Editing a minibinder against a Bacteroidota PglD N-terminal domain-containing protein

The target was a PglD N-terminal domain-containing protein from Bacteroidota, possibly just one domain of it. The site lay mainly along loops near its C-terminus.

Target sequence: MEGKKKYLLLGSGGHARVLADLAGKLNATIEHVFADDRAYEVAFEPDLPLIIAIGNNIIRKRIVESIKHEMPVLIHPSAQIAADVELGEGTVILANAVIQAGARIGKHCLINANVVIDHEVQVGDFVNIYPNVYIGGAASISNETTIEPGTIIPRMTTI

Starting minibinder, 90 residues: DDDDLDDDDFARLQRLMAEAGRSIVVQPNRDLTIDEIKAAGRRLLGDDDAELVALFVRQNPDGTLSVYAFFETSDGRLILIIFLLPRRRR

Co-folded model of the target and the binder:
């Protein structure tokens, strides 16, 4: 157990199961689960980072405003991320995602499985990019957008 | 006051569409930012206080993109505005 990363988790649904599985793949443990924001305790293990396992990005944004714990970036081991990519706090990158050089991803985004974010794409805060999405180079995605699975965003698109 | 914490995004979009019941369809001549979408919605609804409460991007069968923007009016109704984005030129 010494040396394993320990997390707290907020959430109890399908997204929580996905992020708990990710923690296991990172050889980490979930020490406690807050079922929802009403169960959240700011003083509970205040030095442990908290995974926000809330899939709805609008609700996630609201809940994050009251969180005092550190909220980490989580990256699935199978994701391929270029060295100069910037990722904001709380952003989660799931299995087989590819993020190319020069991309910038904001805070508390969900980059779901098998997403390709091409070079120099800019993604705002609280964006959900769902499985099998391709985002073409230099596109810009506004805060709080949800991109439905399988969508292809052409290069230089702004939404 | 907390029943959407565990939402499936596909189910969420379909529930919001059913709640809105009807939609307004718009064909802008260019891509729109979220601020432009908010402004367009308020203008179309005649409601400066209408609030964008959800925004989804979907790909149409012909490869073009649609933005599904859900607005809550100042009197509490949910209205869907669908922006059919133009084809990208080659």
């Amino acid at each position: 157990m010494e040396g394993k990363k320990k997390y707290l988790l907020l959430g109890s649904g399908g997204h929580a199961r996905v992020l708990a599985d990710l923690a296991g793949k990172l050889n980490a443990t979930i020490e406690h689960v807050f079922a929802d924001d009403r169960a959240y305790e700011v003083a509970f293990e205040p030095d442990l980072p908290l995974i926000i396992a809330i899939g709805n990005n609008i609700i996630r944004k609201r809940i994050v405003e009251s969180i005092k714990h550190e909220m980490p970036v989580l990256i699935h081991p199978s994701a391929q991320i270029a060295a100069d990519v910037e990722l904001g706090e709380g952003t989660v990158i799931l299995a087989n995602a590819v993020i190319q050089a020069g991309a910038r991803i904001g805070k508390h985004c969900l980059i779901n499985a098998n997403v390709v974010i091409d070079h120099e794409v800019q993604v705002g805060d609280f964006v959900n990019i769902y499985p099998n999405v391709y985002i073409g180079g230099a596109a810009s995605i506004s805060n709080e957008t949800t991109i439905e699975p399988g969508t292809i965003i052409p290069r230089m698109t702004t939404i | 006051d907390d029943d959407d914490l565990d939402d499936d995004d596909f189910a969420r979009l379909q529930r919001l569409m059913a709640e809105a019941g009807r939609s307004i369809v718009v064909q802008p001549n260019r891509d729109l930012t979220i601020d432009e979408i908010k402004a367009a919605g308020r203008r179309l609804l005649g409601d400066d206080d209408a609030e964008l409460v959800a925004l989804f991007v979907r790909q149409n069968p012909d490869g073009t993109l649609s933005v599904y923007a859900f607005f809550e009016t100042s009197d509490g109704r949910l209205i869907l505005i669908i922006f059919l984005l133009p084809r990208r030129r080659r």

Initially, the binder's second strand ran alongside the target, with binder Leu55 and Val57 making backbone hydrogen bonds to target Thr146, and Val57 also to target Glu148. A script chose each edit and applied it to the best design so far, called the parent. All structures and binding effects here were computed rather than observed.

On a quick pass, D31R was predicted to hurt binding badly. Binder Asp31, in a loop, had rested against target Thr158 and hydrogen-bonded to its backbone, whereas the variant could not be placed reliably. Arginine's side chain cannot accept a hydrogen bond as aspartate's does, so the edit may have removed an anchor.

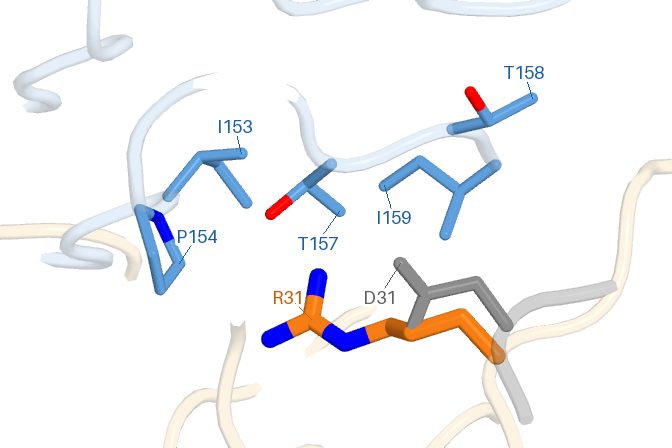
D31R overlaid on the parent's pose near target Thr157, Thr158 and Ile159, with the old side chain gray, the new one orange and target residues blue. Each close-up shows one of several predicted models, with close polar atoms joined by dashes; the description keeps to bonds found in a majority of the models.

For the binder carrying L13D, predicted association was less favorable than for the parent. Leu13, in the binder's first helix, had only grazed target Glu148, and the variant's position was uncertain. A carboxylate beside that glutamate, or a destabilized helix, could have been responsible.

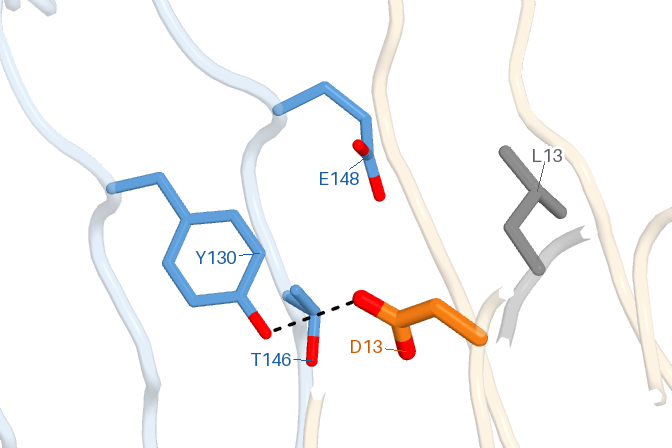
L13D with target Tyr130, Thr146 and Glu148.

There was reason to expect stronger binding from I34T, and it became the parent. Ile34, in the binder's second helix, had leaned on target Ser142. Threonine kept the bond from its own backbone to Ser142, settled against target Asn143 and hydrogen-bonded to that residue's backbone, suggesting that a small hydroxyl suited this polar loop. Among other gains, binder Lys38 formed a salt bridge with target Glu144.

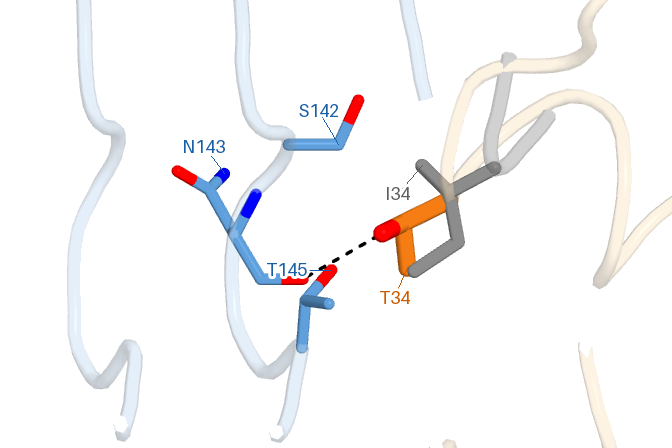
I34T with target Ser142, Asn143 and Thr145.

Relative to that parent, L55K was predicted to favor complex formation strongly, and it was carried forward. Like leucine, this second-strand lysine lay against target Thr145 and paired with the backbone of target Thr146, but it added hydrogen bonds to target Ser142 and Thr145. Binder Thr34 also gained a bond to Ser142. Lysine's hydrocarbon stem probably stood in for leucine while its amino group reached the hydroxyls.

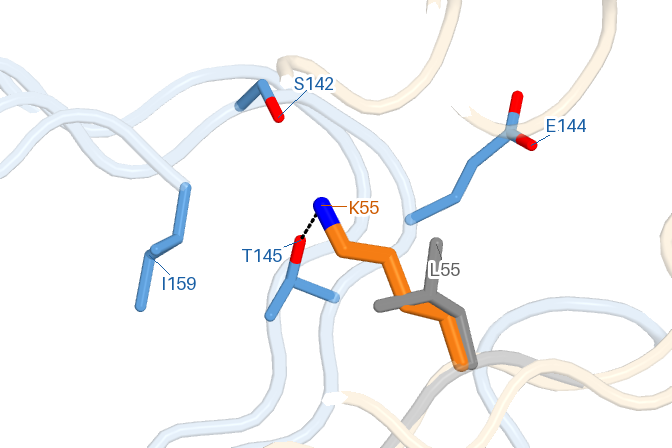
L55K with target Ser142, Glu144, Thr145 and Ile159.

Checked in silico, the reversion T34I looked like a downgrade. Isoleucine still touched target Ser142 but lost the hydrogen bonds to it and to Asn143, and the salt bridge from binder Lys38 to target Glu144 disappeared. Threonine apparently still mattered with Lys55 present, and it stayed.

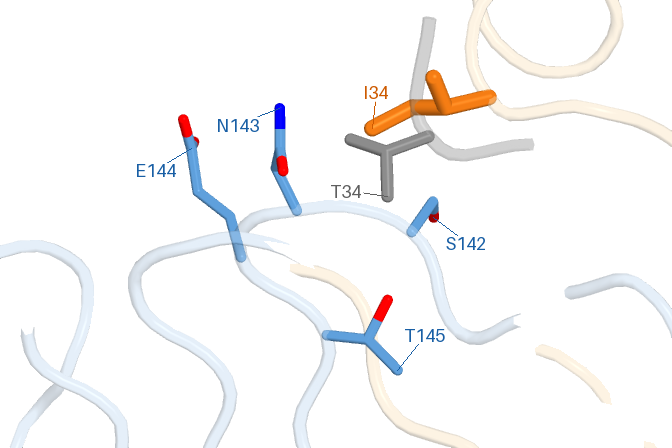
T34I with target Ser142, Asn143, Glu144 and Thr145.

With L5K, modelled target engagement was comparable to the parent's. Leu5, in the binder's N-terminal loop, had contacted target Ile54. Lysine instead touched target Ile59 and formed a salt bridge with target Asp37, but also approached the positive charge of target Arg38. These effects may have cancelled, and the edit was not kept.

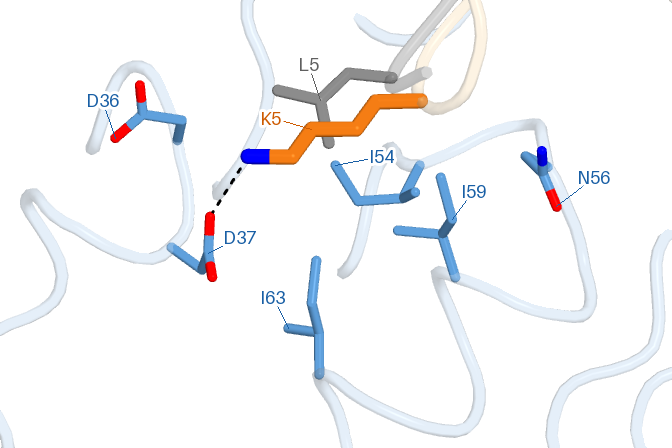
L5K with target Asp37, Ile54 and Ile59.

A quick computed look at D1Q suggested it was binding-neutral, so the parent stood. Neither residue held a lasting target contact at the binder's N-terminal tip, which probably explains why removing the charge mattered so little.

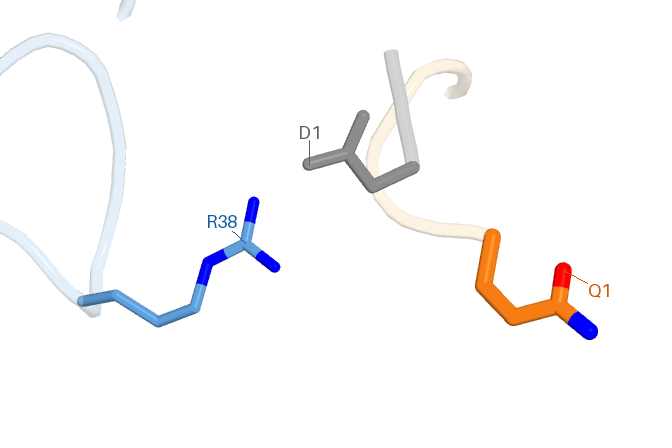
D1Q with target Arg38.

For the F56S variant, modelled association was disfavored relative to the parent. Phe56, on the binder's second strand, had covered target Thr146, while serine hydrogen-bonded to target Glu148 instead. Binder Phe10 picked up contacts with target Tyr130, Glu148 and Pro149, but these gains apparently did not make up for the missing ring.

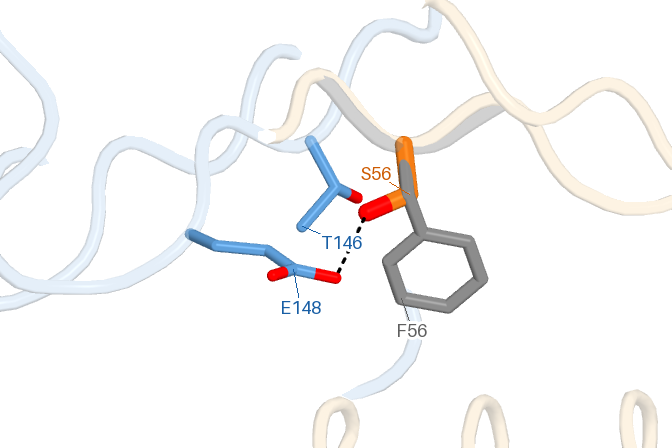
F56S with target Thr146 and Glu148.

Much weaker binding was to be expected from Q59R. Gln59, further along the same binder strand, had hydrogen-bonded to the backbone of target Ile152. Arginine found no stable partner, and the binder adopted a different pose. The longer, charged side chain may not have fitted where the neutral amide had sat.

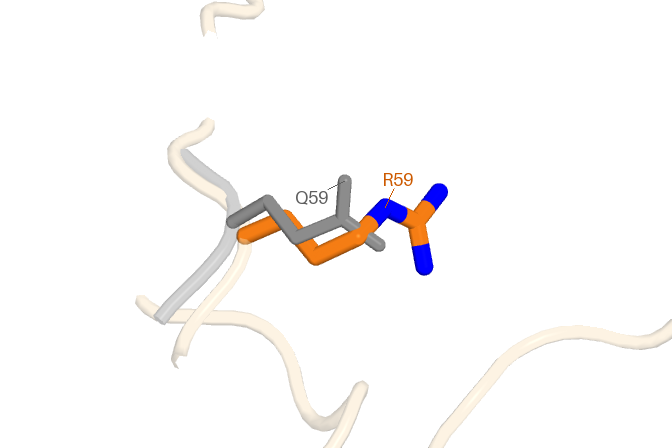
Q59R, with the parent overlaid on the variant's pose and no target residue near enough to draw.

Compared with the parent, F56Y was predicted to disfavor complex formation heavily. Binder Tyr56 lost phenylalanine's contact with target Thr146 and made no consistent replacement. The extra hydroxyl may have been hard to accommodate, though the contacts did not explain so large a drop. Together with serine, this pointed to a preference for a nonpolar side chain.

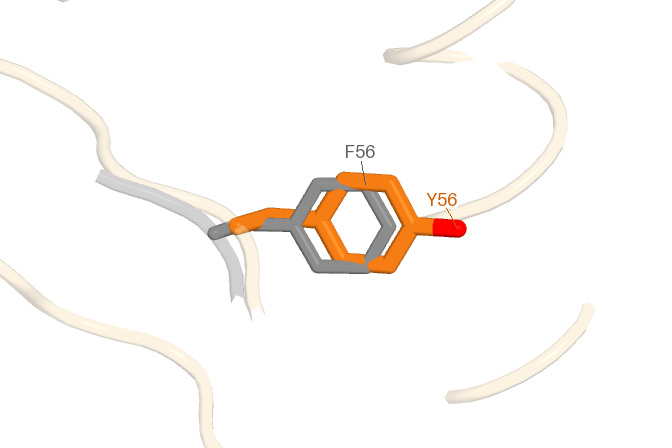
F56Y, with the parent overlaid on the variant's pose and no target residue near enough to draw.

In silico, K55R came out as a major downgrade. Binder Arg55 kept the backbone pairing with target Thr146 and a hydrogen bond to target Thr145, but no longer nestled against Thr145 or bonded to target Ser142. Binder Thr34 lost a bond to Ser142 too. Positive charge alone was evidently insufficient, perhaps because the broad guanidinium group fitted poorly.

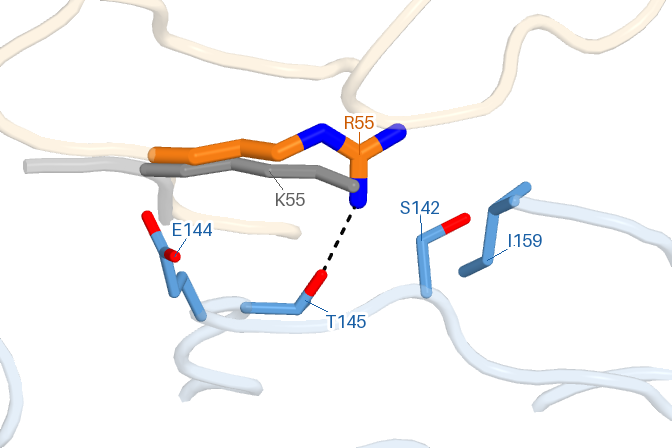
K55R with target Ser142, Glu144, Thr145 and Ile159.

The computed effect of K55Q was greatly reduced target engagement. Binder Gln55 preserved the interactions with target Thr145 and Thr146, yet the same bonds to Ser142 vanished, as did the bond from binder Asp31 to target Thr158. Of leucine, lysine, arginine and glutamine, only lysine bridged Ser142 and Thr145, which was plausibly its advantage.

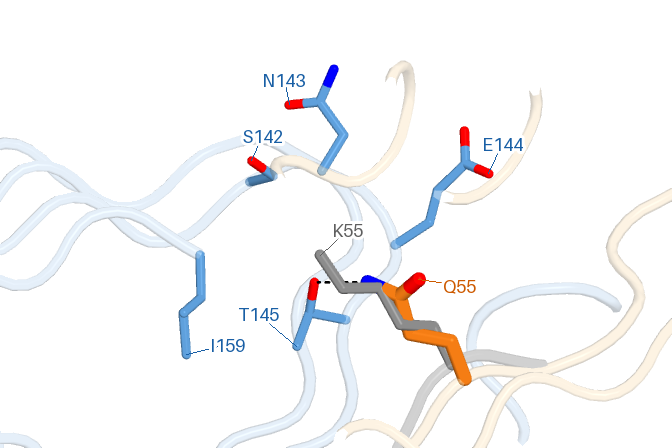
K55Q with target Ser142, Asn143, Glu144 and Thr145.

A quick pass on R89T predicted little change in binding, and the edit was not adopted. Arg89, in the binder's C-terminal tail, had merely brushed target Thr157, and threonine made no persistent contact. There was presumably little to lose.

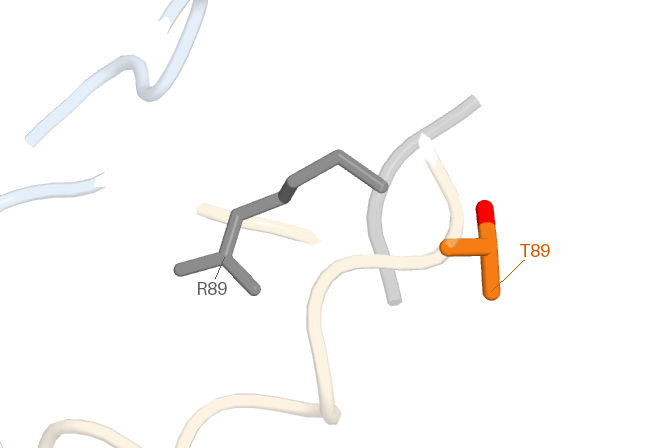
R89T, with the parent overlaid on the variant's pose and no target residue near enough to draw.

For the binder carrying D9F, predicted association was favored over the parent, which it replaced. Asp9, in the binder's first helix, had touched and hydrogen-bonded to target Tyr130. Phenylalanine gave up that bond but spread across target Tyr130, Thr146, Glu148 and Pro149. Binder Phe10 joined it against Glu148 and Pro149, and the backbone of binder Gln59 bonded to Glu148. The tyrosine and proline rings likely offered a surface better suited to an aromatic group than to a carboxylate.

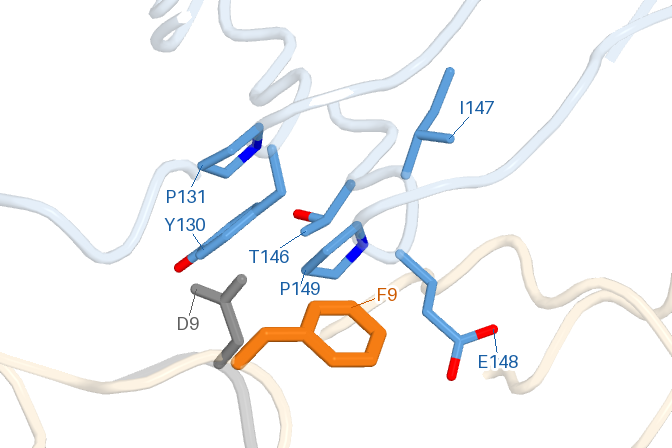
D9F with target Tyr130, Thr146, Glu148 and Pro149.

There were grounds to expect far weaker binding with Q59E. Binder Glu59 still touched target Thr151 and bonded to the backbone of target Ile152, but lost the packing against Ile152 and its own backbone bond to target Glu148. Partly burying a negative charge near Glu148 may have been costly. With arginine also disfavored, the position seemed to prefer a neutral residue.

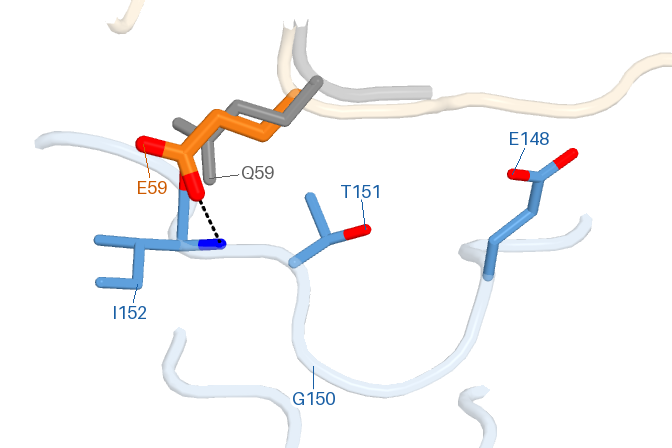
Q59E with target Glu148, Gly150, Thr151 and Ile152.

T34Y reduced predicted target engagement relative to the parent. Binder Tyr34 rested on target Ser142 without threonine's hydrogen bonds to Ser142 and Asn143. Binder Lys38 escaped the like charge of target Lys61 but lost its salt bridge to target Glu144. Tyrosine thus resembled isoleucine here, probably because its hydroxyl sat too far out to replace threonine's.

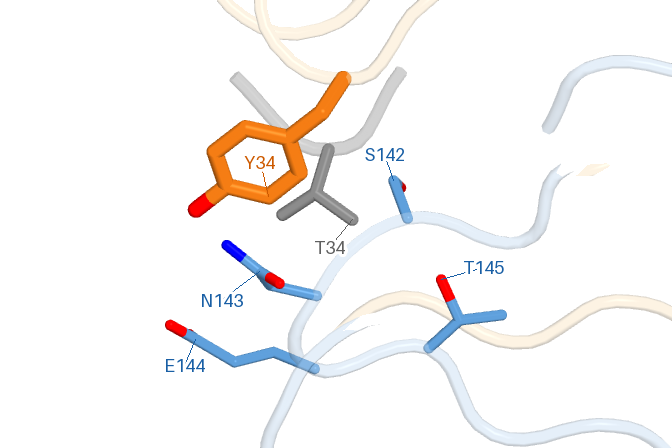
T34Y with target Ser142, Asn143, Glu144 and Thr145.

The best design overall was D9F+I34T+L55K, with a confidently modelled interface and predicted binding far better than that of the start.

Final sequence: DDDDLDDDFFARLQRLMAEAGRSIVVQPNRDLTTDEIKAAGRRLLGDDDAELVAKFVRQNPDGTLSVYAFFETSDGRLILIIFLLPRRRR

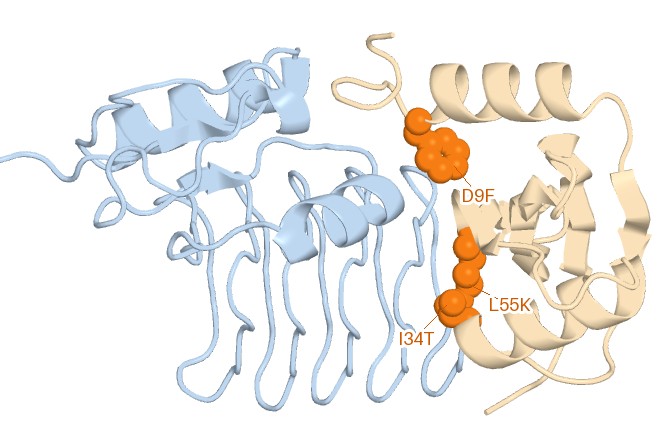
The whole final complex, with the target pale blue, the binder pale orange and the side chains of binder Phe9, Thr34 and Lys55 as orange spheres.

The predictions favored a binder strand paired with the target backbone at Thr146 and Glu148. Along that strand, they preferred lysine at 55 to bridge target Ser142 and Thr145, nonpolar phenylalanine at 56 over target Thr146, and neutral glutamine at 59 against target Ile152. Binder Val57 and Leu65 added hydrophobic contacts, and binder Arg58 a salt bridge to target Glu148, although none of these was varied. Around the strand, the favored binder residues were an aromatic at 9 for target Tyr130 and Pro149, a small hydroxyl-bearing residue at 34 for target Ser142 and Asn143, and aspartate at 31 for the backbone of target Thr158.

The edits tried in the binder's tails made little predicted difference. The choices the predictions argued against were either charge at 59, serine or tyrosine at 56, isoleucine or tyrosine at 34, arginine at 31, aspartate at 13, and even seemingly conservative replacements for Lys55.